Q: What is the target?

A: A YbjN domain-containing protein from the Terrabacteria group. Its site is an exposed strand edge, flanked by a helical face and the N-terminal loop.

Q: The target sequence is MCPISAPESKRLAIAEFITRANYGMMIGNFELDFSDGEIRYKTGIDVEGDKLTSALINHLVYANLTMMDEYLPGIRAVIENNVFPQDAIAQIEQ

The starting 89-residue minibinder is DSKIVDVGLTLSDNGMIAEITMDDDDVKVVQVSLSADGQLKIRKKKKNEGEKEVEIDFSQLLEGMSIESLLAFLFFIVVKIFKKLLNSN

This is the structural model for those sequences.
């Protein structure tokens, strides 16, 4: 299995795909590095004056895995199958 | 006095990376990456203690694993190491 990133010819399409995906997200967001095509999903929280618990870390990790698993087929469709970003999003968010 | 915790997954041409960062008085970073040729790198850093790195050949384990399984595997490693880092006072 090969790693996946956005080739130069697909970076704008991936930028549109992740912009559409991010808009509806309650936590976290996808990011694209235009210089090398790296695709990142991240979550961040402010633990105001309190301790960071194992449960909170597990929740953030599960959110990262879940969102990447959910959107990765759309990322592949845009990169590998030349699917338009709007169509790829529609297939995932139906 | 706030503490920020970031958790991230990165996909690239050269591999995949799972990372947890805690930005507080004692900034903590644990990063686990897997290169396309099967090299697993574990990097951890605490403020004022420098960076430590370990590299392990995982090329045989990569055979037959989906990208989803590899991501989950990387995250389990990064979480275990990060929790140890939090508990070492």
């Amino acid at each position: 299995m090969c790693p996946i990133s956005a080739p130069e010819s697909k970076r704008l399409a991936i930028a549109e795909f992740i912009t559409r995906a991010n808009y509806g997200m309650m936590i976290g967001n996808f990011e694209l590095d235009f210089s090398d095509g790296e695709i990142r999903y991240k979550t961040g929280i402010d633990v105001e004056g309190d301790k960071l618990t194992s449960a909170l870390i597990n929740h953030l990790v599960y959110a990262n895995l879940t969102m990447m698993d959910e959107y990765l087929p759309g990322i592949r469709a845009v990169i590998e199958n030349n699917v338009f970003p709007q169509d790829a999003i529609a297939q995932i968010e139906q | 006095d706030s503490k920020i915790v970031d958790v991230g997954l990165t996909l690239s041409d050269n591999g995949m990376i799972a990372e947890i960062t805690m930005d507080d008085d004692d900034v903590k970073v644990v990063q686990v990456s897997l290169s396309a040729d099967g090299q697993l790198k574990i990097r951890k850093k605490k403020k004022n203690e420098g960076e430590k790195e370990v590299e392990i050949d995982f090329s045989q384990l990569l055979e037959g694993m989906s990208i989803e399984s590899l991501l989950a595997f990387l995250f389990f490693i990064v979480v275990k190491i990060f929790k140890k880092l939090l508990n070492s006072n």

How do they meet?

A: The binder's first strand pairs with target I39 through I45, while its helix lies along the target's. Every structure and binding outcome here is computed, not measured. Each round substitutes binder residues in the baseline, the best design so far.

Q: Round one is L9Y+M22L+L71E. L9 pairs with target Y41 and touches N64, L65 and M68; M22 touches target L52; L71 grazes target L65 and M68. Should I expect a boost in binding?

A: No, expect a large decline, with no reliable pose. Tyrosine may crowd the interface, or glutamate may suit its greasy surroundings poorly.

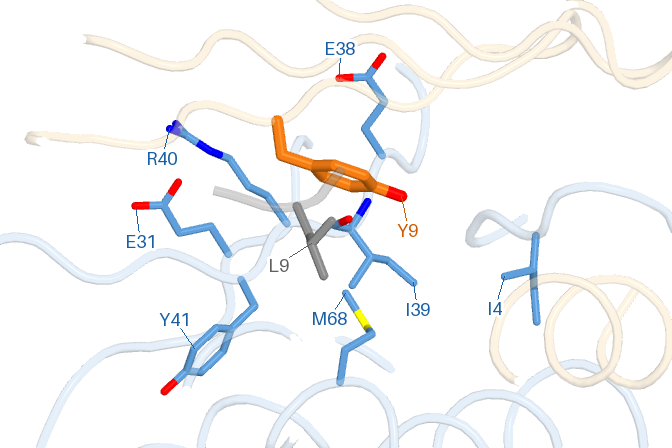
L9Y overlaid on the baseline pose near target I39, Y41 and M68, with the old side chain gray, the new orange and the target blue. Each close-up shows one of several predicted models, with close polar atoms joined by dashes; the text counts only contacts that most of the models share.

Q: Next is G8T+D13K+V78L. G8 skims target R40 through K42 and N64, D13 hydrogen-bonds to target S5, and V78 has no steady contact. Is binding enhanced?

A: No, it is predicted to be greatly diminished, and the placement is uncertain. Losing the aspartate's hydrogen bond is one possible cause among several.

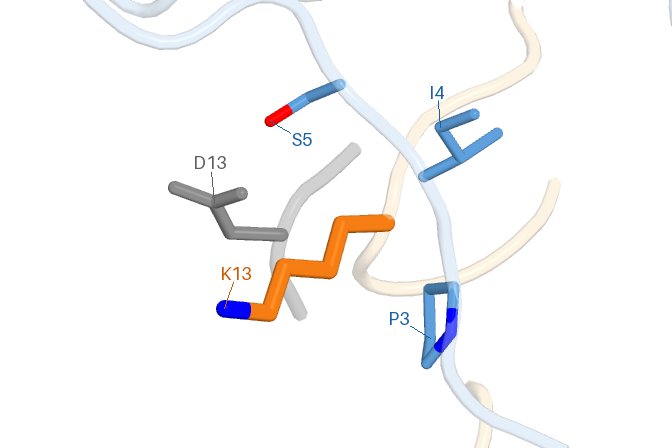
D13K overlaid on the baseline pose near target P3, I4 and S5.

Q: M16 rests against target M1. Is binding worse or better with M16L?

A: Much worse, by prediction, with no dependable pose. Branched leucine may not fit where flexible methionine does, though that contact hardly explains so large a loss.

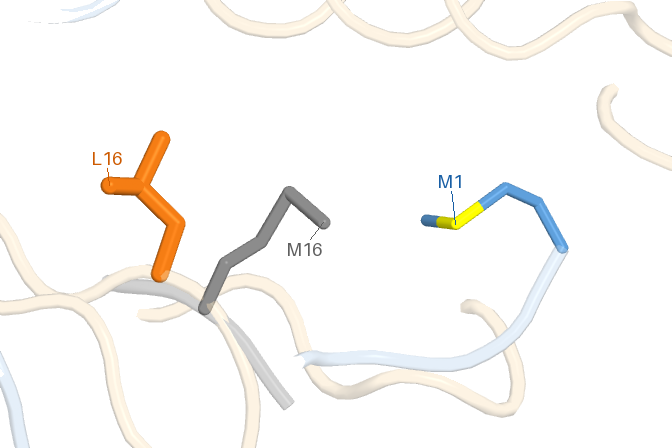
M16L overlaid on the baseline pose beside target M1.

Q: V5 pairs with target I45 and touches L52; L11 pairs with target I39 and touches I4 and M68; G15 grazes target P3. Evaluate V5E+L11M+G15V: better binder, worse or equivalent?

A: A far worse predicted binder, without a trustworthy pose. Burying glutamate near target L52 could be costly, but the substitutions aren't separated.

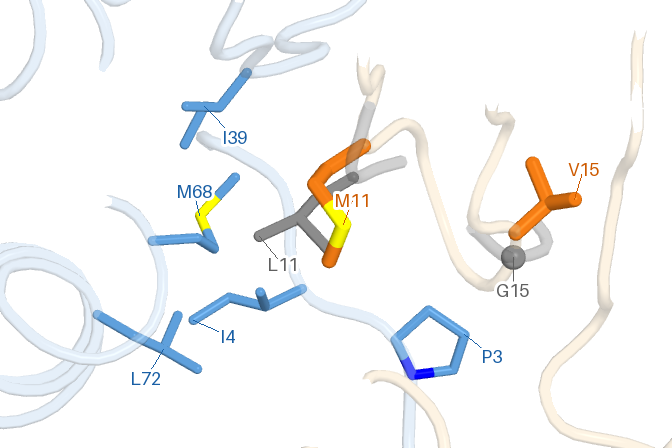
L11M+G15V overlaid on the baseline pose near target P3, I4 and M68.

Q: E68, on the binder's helix, presses against the like-charged target D69. Does E68S render the binder less effective?

A: No, it is predicted to be more effective and becomes the baseline. Serine hydrogen-bonds to target D69, probably replacing repulsion with attraction.

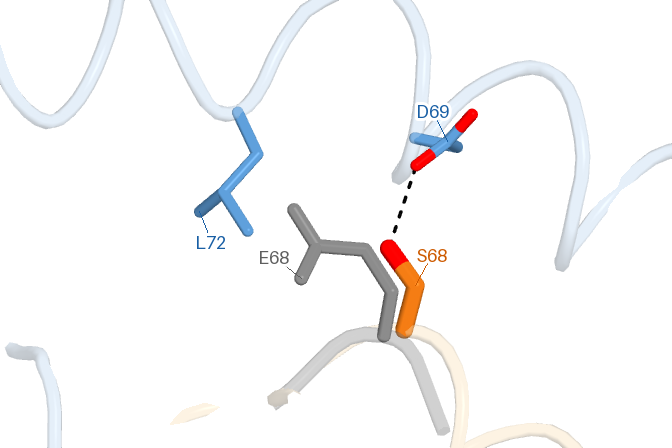
E68S beside target D69 and L72.

Q: V5 lies by target L52, A36 by target P3, and F75 across target V61, N64 and L65. Should I expect V5L+A36K+F75K to boost binding?

A: No, expect a steep decline. L5 shifts to target I57 and L60, K36 stays on target P3, and K75 meets target Y62 and L65. Backbone bonds to target D46 and I4 disappear, suggesting a disturbed fit with no clear culprit.

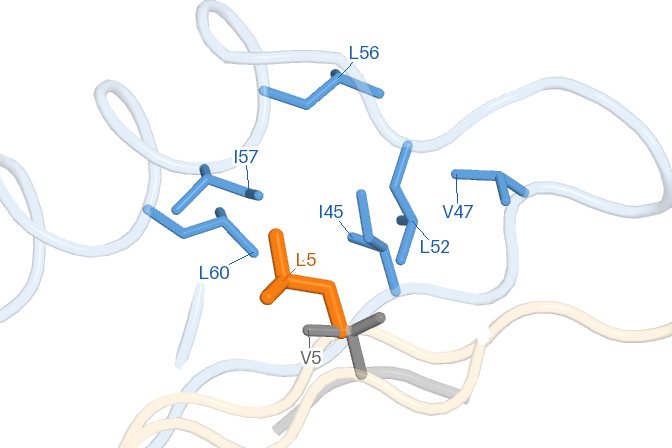
V5L among target L52, I57 and L60.

Q: S68 hydrogen-bonds to target D69. Is binding enhanced by S68Y?

A: No, predicted binding is sharply diminished. Tyrosine touches target D69 without that bond, and backbone bonds to target D46 and I4 go too. Being uncharged seems insufficient; the ring is probably too bulky.

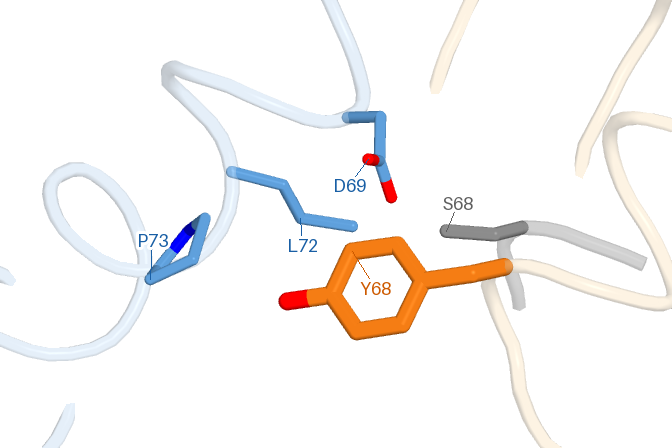
S68Y near target D69, L72 and P73.

Q: S12 has a backbone bond to target I4 and touches E38, while S68 bonds to target D69. Is binding worse or better with S12E+S68G?

A: Far worse in the prediction, with the pose unresolved. Glutamate may repel target E38, and glycine gives up the hydroxyl; either could matter.

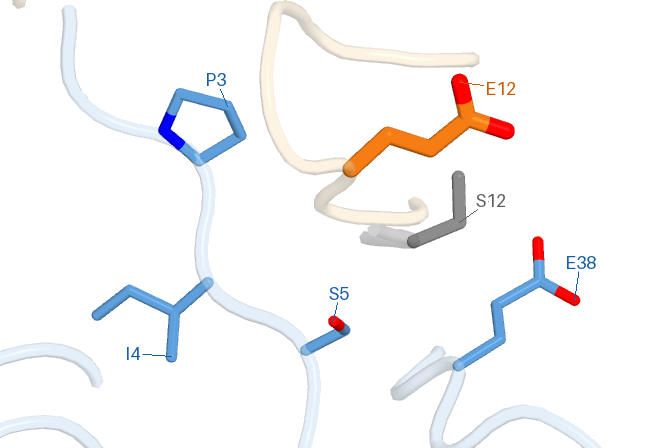
S12E near target I4, S5 and E38.

Q: D1 brushes target G49, D6 target T43 and G44, and L86 target L52 and I57. Evaluate D1S+D6T+L86H.

A: A better predicted binder, and the new baseline. S1 grazes target E48, T6 meets target K42, and H86 settles against target L52, though K3 loses its bond to target D46. Threonine suits strands, and shedding negative charge near an acidic stretch may help, but the credit is shared.

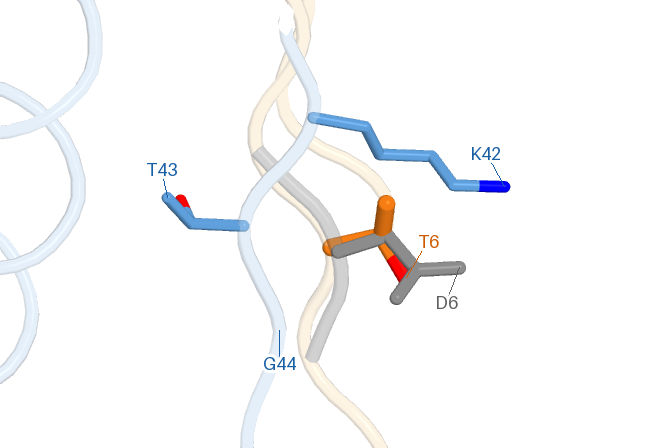
D6T beside target K42, T43 and G44.

Q: A36, in a binder loop, touches target P3. Does A36L make the binder less effective?

A: No, it is predicted to be about equally effective and isn't kept. Leucine also reaches target M1, but binder L34 loses that contact and backbone bonds to target I4 and N64 lapse, perhaps cancelling the gain.

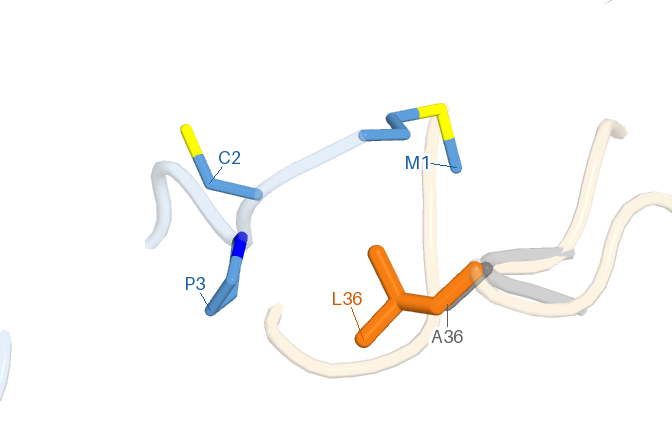
A36L against target M1, C2 and P3.

Q: With M22 on target L52 and A36 on target P3, should I expect a boost from M22L+A36L?

A: No, expect little change, so the baseline stays. L22 keeps target L52, and L36 again adds target M1. This tolerance points toward L9Y or L71E as round one's problem.

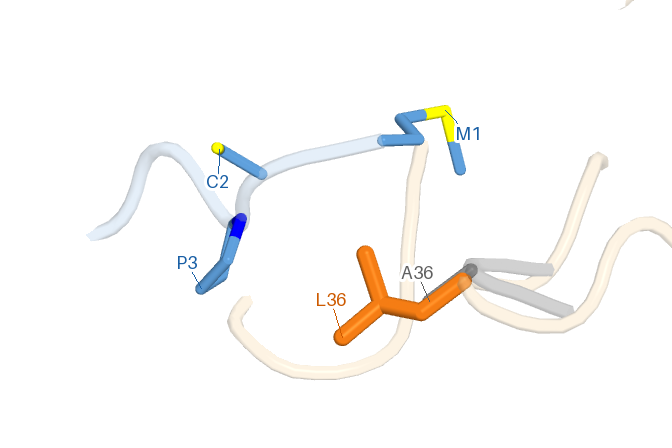
A36L beside target M1, C2 and P3.

Q: L11 sits between target I4 and M68, and F75 covers target V61, N64 and L65. Is binding enhanced by L11F+F75Y?

A: No, modelled binding is greatly diminished. F11 touches target P3, M68 and L72, and Y75 adds a hydrogen bond to target N64. However, S12's backbone bond to target I4 and A72's contact with target L65 vanish. The extra bulk may pry the surfaces apart.

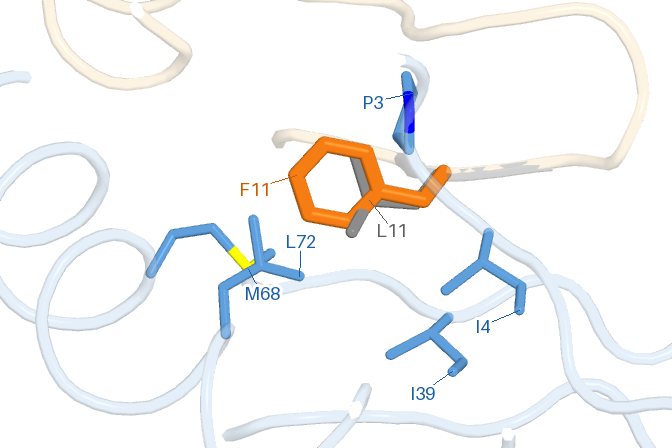
L11F among target P3, I4, M68 and L72.

Q: Now F75S+K80V. F75 spans that same helical patch, and K80 has no steady target contact. Is binding worse or better?

A: Better, by prediction, and both are carried forward. S75 touches only target L65, and V80 stays clear. Binder V7 and L9 lose backbone bonds to target N64 but gain contact with target N64 and L65, respectively; L9 leaves target M68. A smaller residue may let the strand settle, though K80V could contribute.

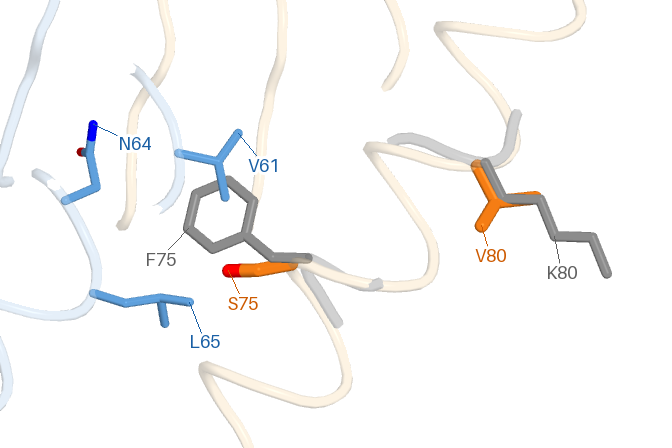
F75S+K80V, with target V61, N64 and L65.

Q: M22 touches target L52, while K28 and F76 have no lasting contact. Evaluate M22L+K28E+F76K.

A: Roughly equivalent in the prediction, and not kept. L22 only skims target L52, and the other two remain off the interface. Elsewhere, contacts with target I4 and L65 appear as others with target I57 and L52 fade, plausibly balancing out.

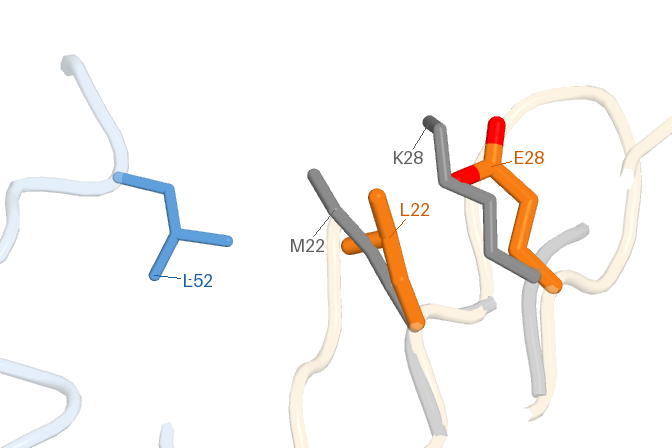
M22L+K28E, with target L52.

Q: L74, in the binder's helix, makes no steady target contact. Does L74I render the binder less effective?

A: No, predicted binding is about equal, and the baseline stands. Isoleucine also stays clear, so the target probably notices little.

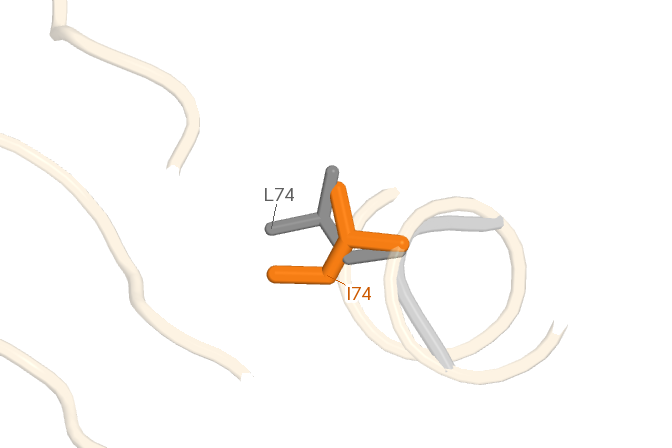
L74I, with no target residue close enough to draw.

Q: A36 now has a backbone bond to target M1 besides touching P3, and binder E49 has no steady contact. Should I expect A36L+E49K to boost binding?

A: No, expect a decline. L36 touches both target residues but loses the bond, and K49 stays away. Binder I20 gains target V61, while L71 and S75 lose target M68 and L65. Leucine may fit this baseline less well, or the charge reversal may act indirectly.

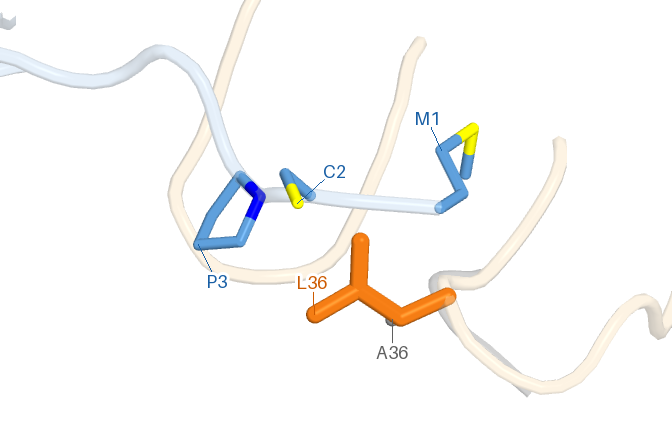
A36L near target M1, C2 and P3.

Q: Which design is best overall?

A: Round thirteen's, carrying D1S+D6T+E68S+F75S+K80V+L86H. It is predicted to bind far better than the start, with a confidently modelled interface.

Its sequence is SSKIVTVGLTLSDNGMIAEITMDDDDVKVVQVSLSADGQLKIRKKKKNEGEKEVEIDFSQLLEGMSISSLLAFLSFIVVVIFKKLHNSN

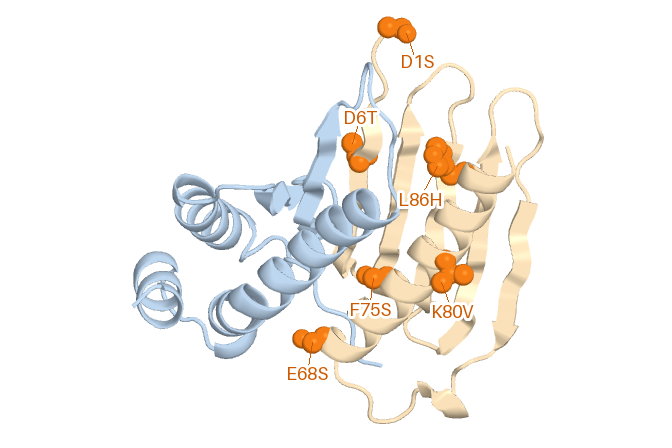
The final complex, with the target pale blue, the binder pale orange and side chains that differ from the start as orange spheres.

Q: What does this target want from a binder?

A: The predictions favor a paired strand, with binder V5, V7, L9 and L11 bonding to the backbone of target I45, T43, Y41 and I39. Their moderate-sized hydrophobic side chains cover target L52, L60, V61, L65 and M68. On the binder's helix, V79, F82 and H86 meet target V61, I57 and L52, and K83 hydrogen-bonds to target S54 and N58.

The clearest preferences, from single substitutions, are serine at binder 68, facing target D69, and methionine over leucine at binder 16. Serine at binder 75 and neutral polar residues at 1 and 6 are favored only as parts of combinations, and enlarging binder 36 brings no predicted gain. Avoid acidic or bulky residues opposite target D69 and, more tentatively, aromatics at binder 9 and 11 or charges against the target's hydrophobic face.